Researcher: The target is a DUF6894 domain-containing protein from Bradyrhizobium.

Target sequence: MARFYFNLEGKQNVDDPGGLAFENEPQAFRAAQRLATDLASVKPALRGKTCVVVTRKDRLESYYLSV

Starting minibinder sequence: MSLKERFINLIRKYGALTVKAAKSGEIKRAIKNSADKLVRRALEDPESEGVIIALRLNKVLQVLGKENPEIGKLYLEMRREIKALQ

Predicted complex (target, then binder):
């Protein structure tokens, strides 16, 4: 289990205060894809202008998924 | 009532409250559709975790709450209830 944070960067910037625990990176990335789809449905203006940014706790890498 | 059912109830509660707080019909429909989809997935997929599905709605509220203070308040309240169930 590792903790992953799901921030937004771009047209809207939102920090994830608590993150979510996942067994591995593939599970966290699937959750981020689902989150990106949810946000695009609810706020279409974010499409192509905002990313879900996935960061693992205590790691420097960030992974970007377009909303 | 199971833990997953408690999370489903949170999605229903905060979906409805957020629809009432939204300012446009388009946003109201999008919130309702999102909440309904999340409940359906929680009910149809026995491997789904209720907490993860509830946090997906809670993130939507966080984003909408940046421009709507009433929804921002709902985001914080829902987040507190989610943590209380964990």

Modeller: All structures and binding effects here are inferred by computation, not observed in experiments.

Researcher: The first trial is K66L. In the starting design, our template, Lys66 on binder helix 3 rests against Gln12 and Val14 in a target loop. What does leucine do?

Modeller: Predicted binding is about the same, so the template stays. Leu66 keeps the Val14 contact but leaves Gln12, and binder Val63 loses its backbone hydrogen bond to that glutamine.

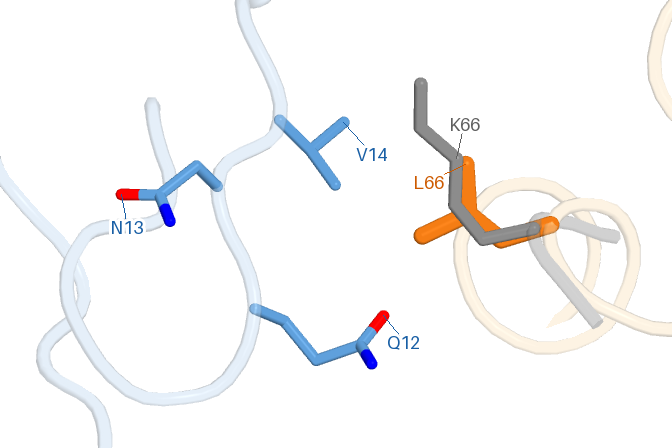
K66L beside target Gln12, Asn13 and Val14, with the old side chain gray, the new one orange and target residues blue. Only one of the repeated predictions is pictured each time, with dashes for its possible hydrogen bonds; the discussion ignores those that don't recur across predictions.

Researcher: On the same helix, Lys59 hydrogen-bonds to the backbone of target Phe6 and lies against target Leu35. How does K59L fare?

Modeller: It is predicted to impair binding and is dropped. The variant cannot be placed reliably on the target. Leucine's side chain cannot donate a hydrogen bond, which may be the cause.

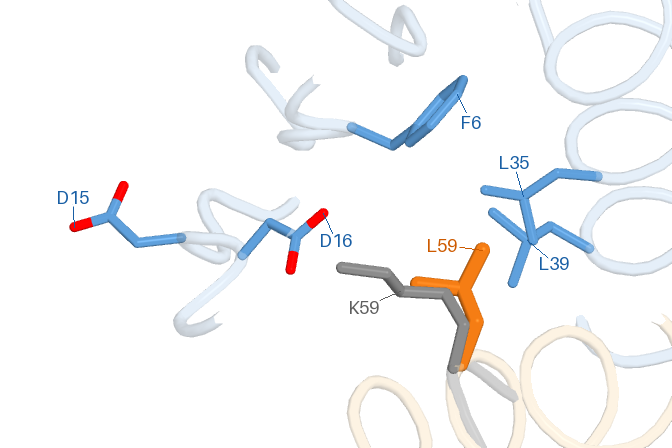
K59L laid onto the template's pose, with target Phe6, Asp15, Asp16, Leu35 and Leu39.

Researcher: What about S34L? Ser34, on binder helix 2, only grazes target Val42.

Modeller: The modelled interface improves greatly, and this becomes the template. Leu34 lies against target Asp38, as binder Val60 now does, and binder Ile31 meets Val42. Binder Arg41 also no longer sits near the like-charged target Arg34. The larger nonpolar side chain probably fills a gap along the target helix.

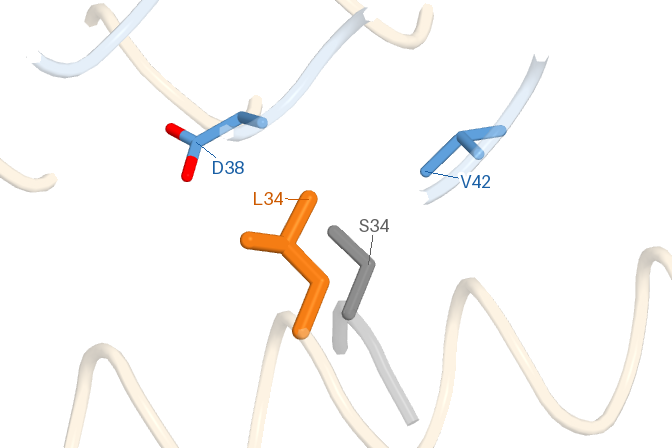
S34L with target Asp38 and Val42.

Researcher: Arg56 on binder helix 3 forms a salt bridge with target Asp38 and touches target Arg34, despite their shared positive charge. What happens with R56M?

Modeller: It underperforms badly in silico, so arginine stays. No dependable bound arrangement emerges. Losing the salt bridge seems to cost more than easing the repulsion could repay.

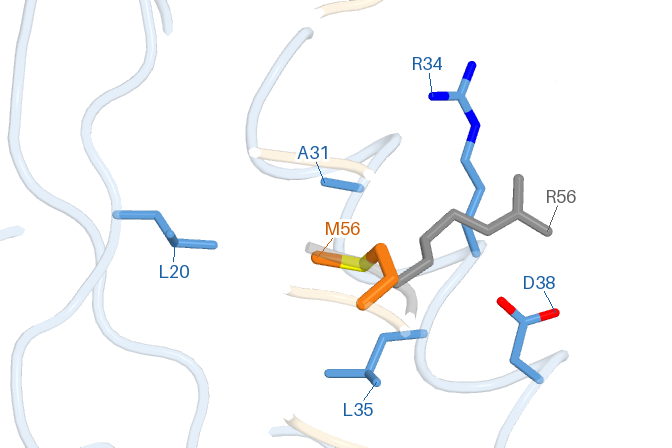
R56M with target Leu20, Ala31, Arg34, Leu35 and Asp38.

Researcher: And V51F? Val51, on binder helix 3, has no consistent contact with the target.

Modeller: It is computed to be neutral and is not kept. Phe51 reaches target Leu20, but the added contact brings no evident benefit.

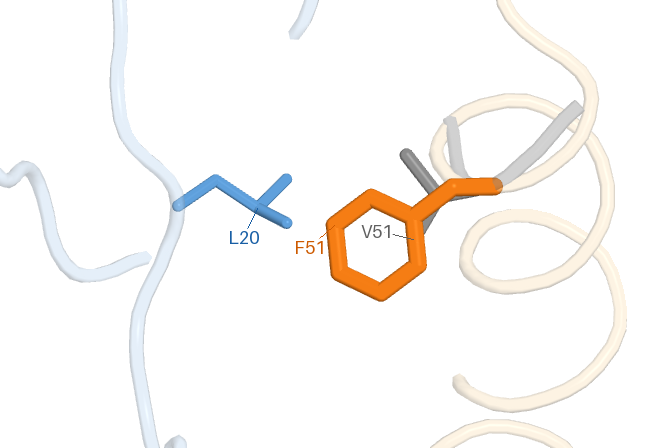
V51F near target Leu20, with the template laid onto the variant's pose.

Researcher: Binder Leu34 sits against target Asp38. How does L34F compare?

Modeller: The modelled interface deteriorates, and leucine remains. Phe34 touches both Asp38 and Val42 on the target. However, binder Lys37 loses a salt bridge to Asp38, and binder Val60 and Ile31 lose contact with Asp38 and Val42, respectively. The ring may be bulky enough to hold its neighbors away.

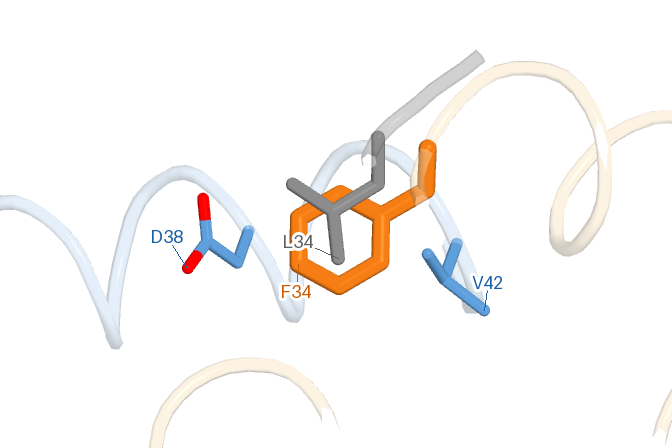
L34F with target Asp38 and Val42.

Researcher: Gln62 on binder helix 3 contacts target Val14 and hydrogen-bonds to the backbone of target Asp15. What does Q62F give?

Modeller: It is predicted to diminish binding sharply and is set aside. Where the binder sits becomes uncertain. The exposed loop backbone likely needs a polar partner, which phenylalanine cannot supply.

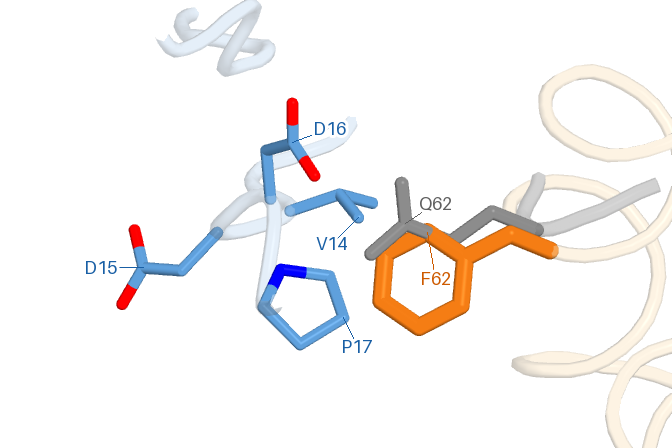
Q62F with target Val14, Asp15, Asp16 and Pro17.

Researcher: R40K changes a residue on binder helix 2 that makes no stable target contact. Does it matter?

Modeller: The variant performs much like the template in silico, so Arg40 stays. Lysine keeps the charge and likewise finds no lasting partner on the target.

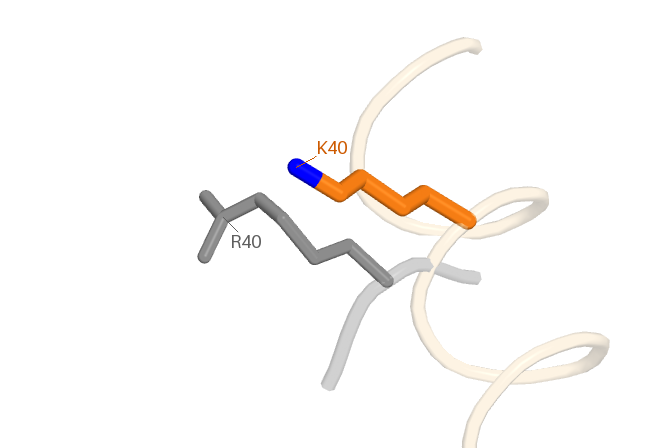
R40K, with no target residue close enough to be drawn.

Researcher: Val60 on binder helix 3 nestles against target Asp38 and Val42. What about V60K?

Modeller: That is computed to be strongly unfavorable, and valine is retained. The variant has no trustworthy placement. Although Asp38 offers an opposite charge, a long, charged side chain probably fits poorly in this close, partly nonpolar space.

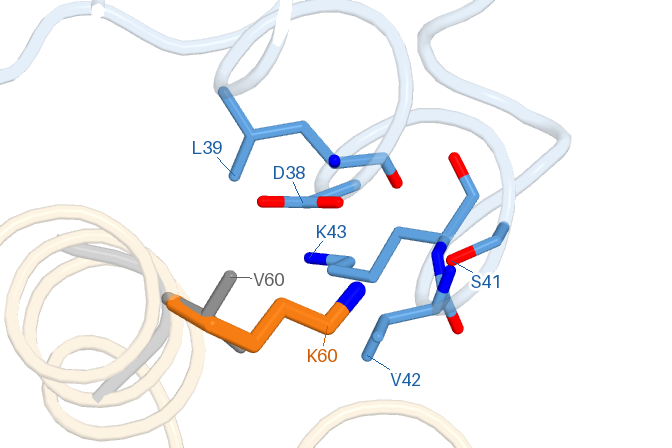
V60K laid onto the template's pose, with target Asp38, Leu39, Ser41, Val42 and Lys43.

Researcher: In the current template, binder Lys66 touches target Val14. How does K66Q fare?

Modeller: It is predicted to boost binding and joins the template. Gln66 hydrogen-bonds to target Gln12 and to the backbone of target Asn13. Binder Leu34 gains contact with target Val42, though binder Arg41 is again near target Arg34. An amide can both donate and accept hydrogen bonds, which plausibly suits this loop better than lysine or leucine.

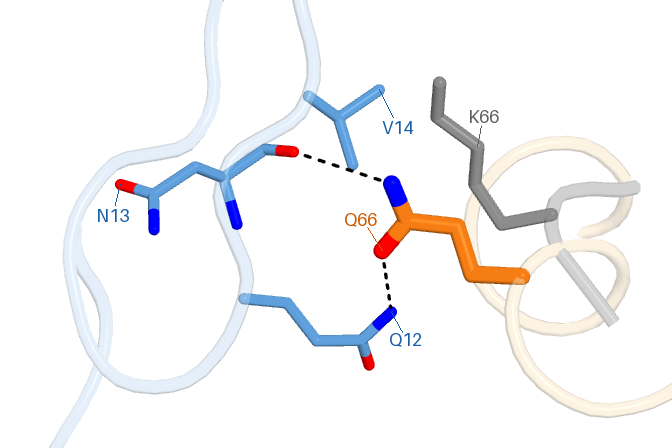
K66Q with target Gln12, Asn13 and Val14.

Researcher: Ile52 on binder helix 3 now only brushes the target's strand residues Leu20 and Phe22. What does I52V do?

Modeller: It outperforms the template in silico by a wide margin and is carried forward. Val52 settles against both residues despite being smaller. The shorter side chain may let the helix seat more snugly on this hydrophobic patch.

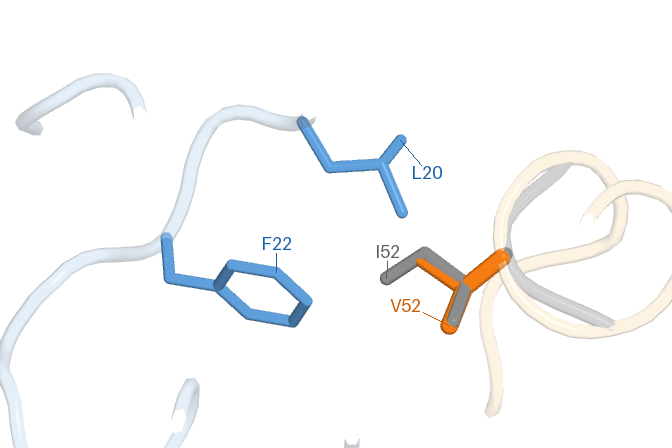
I52V with target Leu20 and Phe22.

Researcher: And D45E, in a binder loop, where Asp45 has no persistent target contact?

Modeller: The modelled interface is essentially unchanged, and the template stands. Glu45 carries the same charge and does not engage the target either.

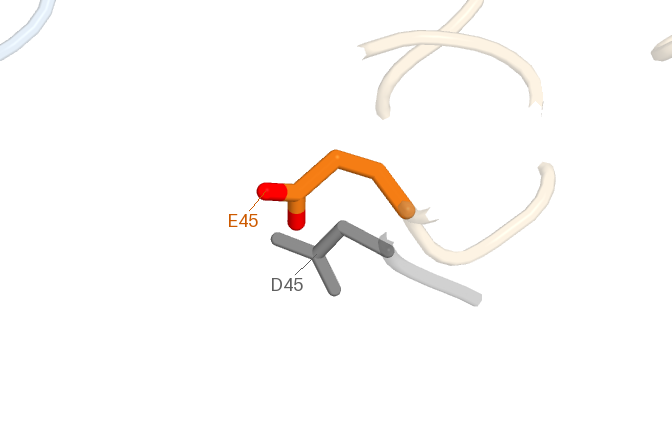
D45E, with no target residue near enough to be shown.

Researcher: This trial pairs L34I with R56H. Binder Leu34 touches target Asp38 and Val42, while binder Arg56 lies against target Arg34 and forms the salt bridge to Asp38. What is the result?

Modeller: Together they leave predicted binding about level, and neither is adopted. Ile34 keeps only the Asp38 contact. His56 touches target Arg34 and Leu35 and hydrogen-bonds to Asp38, while binder Gln66 trades its hydrogen bonds for simple contact with target Gln12. Histidine may preserve enough of arginine's polar role, but the substitutions could also offset each other.

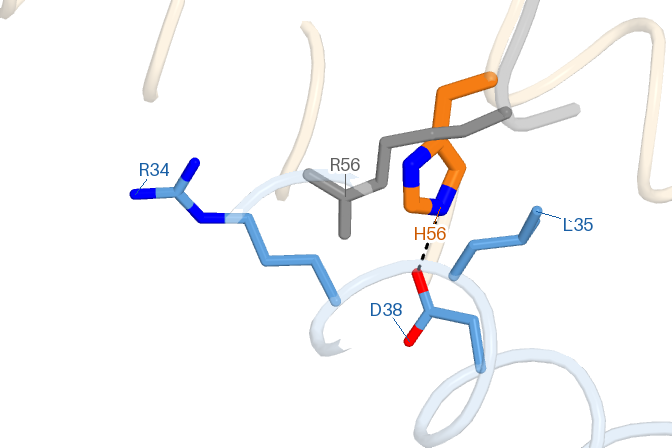
R56H with target Arg34, Leu35 and Asp38.

Researcher: What about I31V with Q66F? Ile31 on binder helix 2 now just skims target Val42, and binder Gln66 hydrogen-bonds to target Gln12 and Asn13.

Modeller: The pair is predicted to impair binding severely and is discarded. Val31 still skims Val42, while Phe66 hardly reaches Gln12 and makes neither hydrogen bond. A poor fit of the ring against the polar loop is plausible, although neither substitution is tested alone.

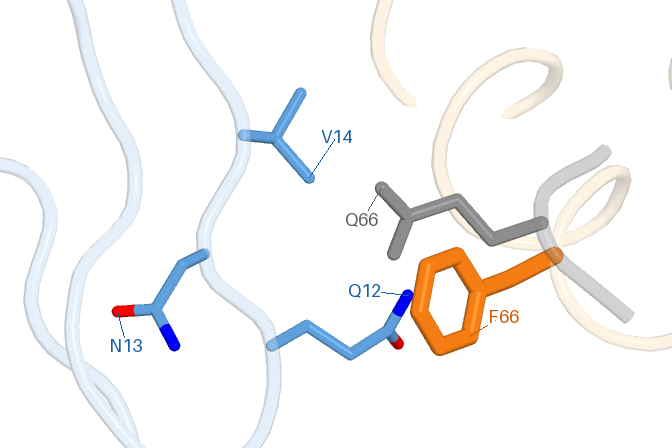
Q66F with target Gln12, Asn13 and Val14.

Researcher: R56W replaces the binder arginine that touches target Arg34 and pairs with target Asp38. How does tryptophan do?

Modeller: The modelled interface deteriorates markedly, so Arg56 stays. Trp56 contacts target Phe6, Leu20, Ala31 and Leu35 and hydrogen-bonds to the Ala31 backbone, yet it offers nothing to Asp38. As with methionine, this suggests that nonpolar bulk cannot replace a polar link to that aspartate.

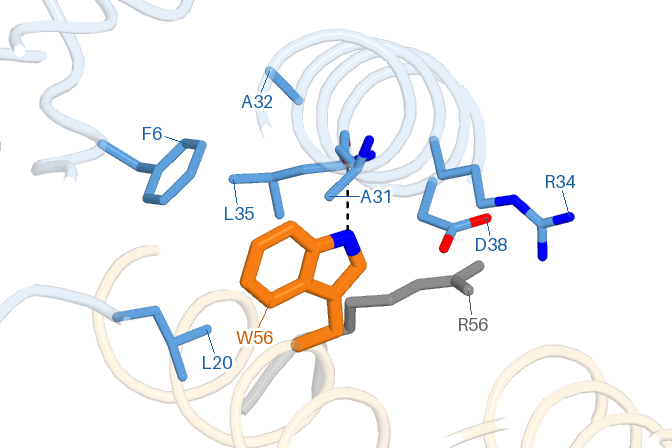
R56W with target Phe6, Leu20, Ala31, Ala32, Arg34, Leu35 and Asp38.

Researcher: And R56Q together with Q62F? Binder Arg56 engages target Arg34 and Asp38, and binder Gln62 engages target Val14 and the Asp15 backbone.

Modeller: The combination is computed to be highly unfavorable, and neither substitution is kept. It yields no reliable complex. Q62F alone is similarly damaging on an earlier template and could account for this, so the effect of Gln56 remains unclear.

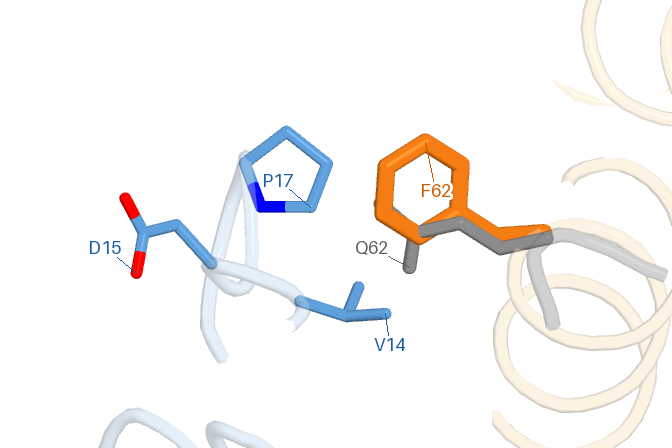
Q62F with target Val14, Asp15 and Pro17.

Researcher: K59M alters the binder lysine that bonds to the backbone of target Phe6 and rests on target Leu35. What follows?

Modeller: It underperforms heavily in silico, and lysine remains. Met59 touches both residues but lacks the hydrogen bond. Other contacts shift too: binder Glu49 bonds to target Gln27 while nearing the like-charged target Glu23, and binder Leu34 and Val52 lose target Val42 and Leu20, respectively. As with leucine, the missing backbone bond is a likely cause.

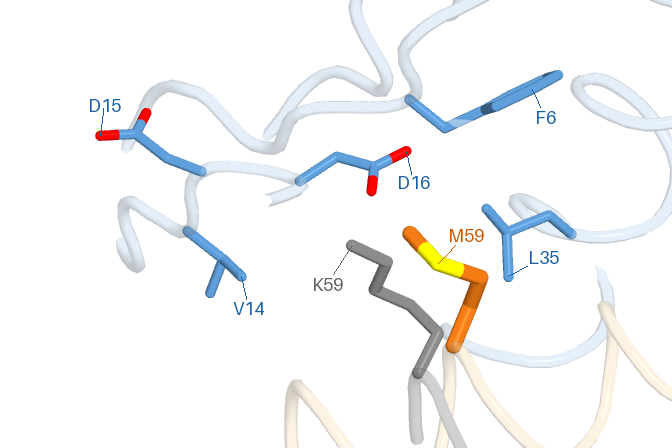
K59M with target Phe6, Val14, Asp15, Asp16 and Leu35.

Researcher: What does K59N do in place of that same lysine, with its contacts to target Phe6 and Leu35?

Modeller: It is predicted to diminish binding greatly and is rejected. The binder's position on the target is unresolved. Asparagine can donate hydrogen bonds but is probably too short to reach the Phe6 backbone, and lysine's charge may matter as well.

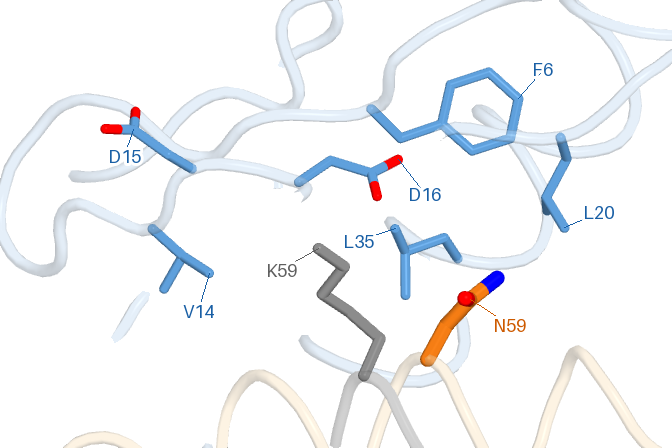
K59N with target Phe6, Val14, Asp15, Asp16, Leu20 and Leu35.

Researcher: How about I27L with L55S? Ile27 on binder helix 2 has no regular target contact, and Leu55 on helix 3 leans on target Leu20.

Modeller: The pair is predicted to improve binding, and both enter the template. Leu27 lightly touches target Val42 and Ser55 still meets Leu20, while binder Val52 loses Leu20 and binder Leu64 loses Val42. These contacts do not explain the gain, and neither substitution can be credited alone.

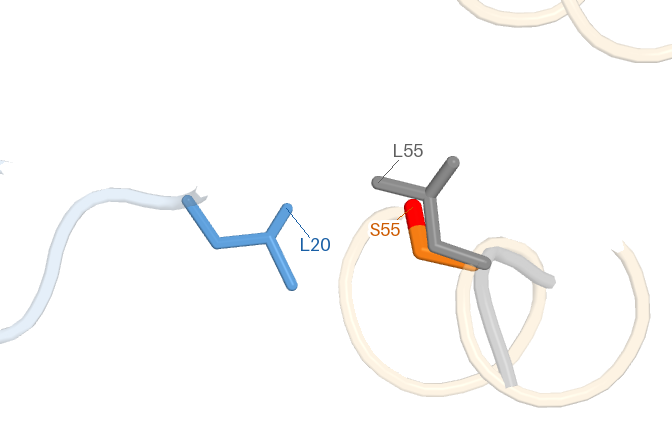
L55S with target Leu20.

Researcher: Which design is best overall?

Modeller: The one carrying I27L, S34L, I52V, L55S and K66Q. It far outperforms the starting design in silico, and its interface is predicted with confidence.

Final sequence: MSLKERFINLIRKYGALTVKAAKSGELKRAIKNLADKLVRRALEDPESEGVVIASRLNKVLQVLGQENPEIGKLYLEMRREIKALQ

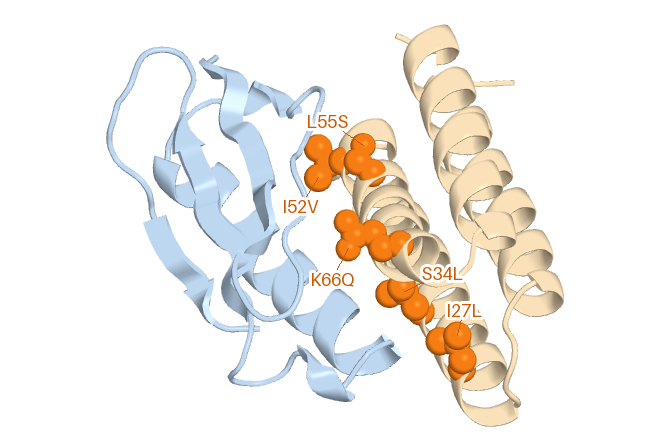
The whole final complex, with the target pale blue, the binder pale orange and side chains that differ from the start as orange spheres.

Researcher: What does this target want from a binder?

Modeller: The predictions favor well-placed polar side chains along binder helix 3. Lys59 reaches the backbone of target Phe6, while Gln62 and Gln66 hydrogen-bond to the target loop from Gln12 to Asp15. Arg56 pairs with target Asp38, as does Lys37 from helix 2. Histidine at binder position 56 appears tolerable, though it is seen only alongside L34I.

Around these, the predictions favor nonpolar side chains of modest size: binder Leu34 against target Asp38 and Val42, Val60 against target Val42, and Val52 against target Phe22. Binder Val63 on target Leu8 and Leu39, and the salt bridge from binder Glu67 to target Lys43, also belong to the modelled interface, but no trial varies them.

On the binder, the predictions argue against hydrophobic replacements at 56, 59 and 62, a short amide at 59, lysine at 60, and phenylalanine at 34 and possibly 66. Conservative substitutions away from the target make little computed difference. Added contact alone is a poor guide, since the favored designs fit closely while keeping their polar links to the target's backbone and Asp38.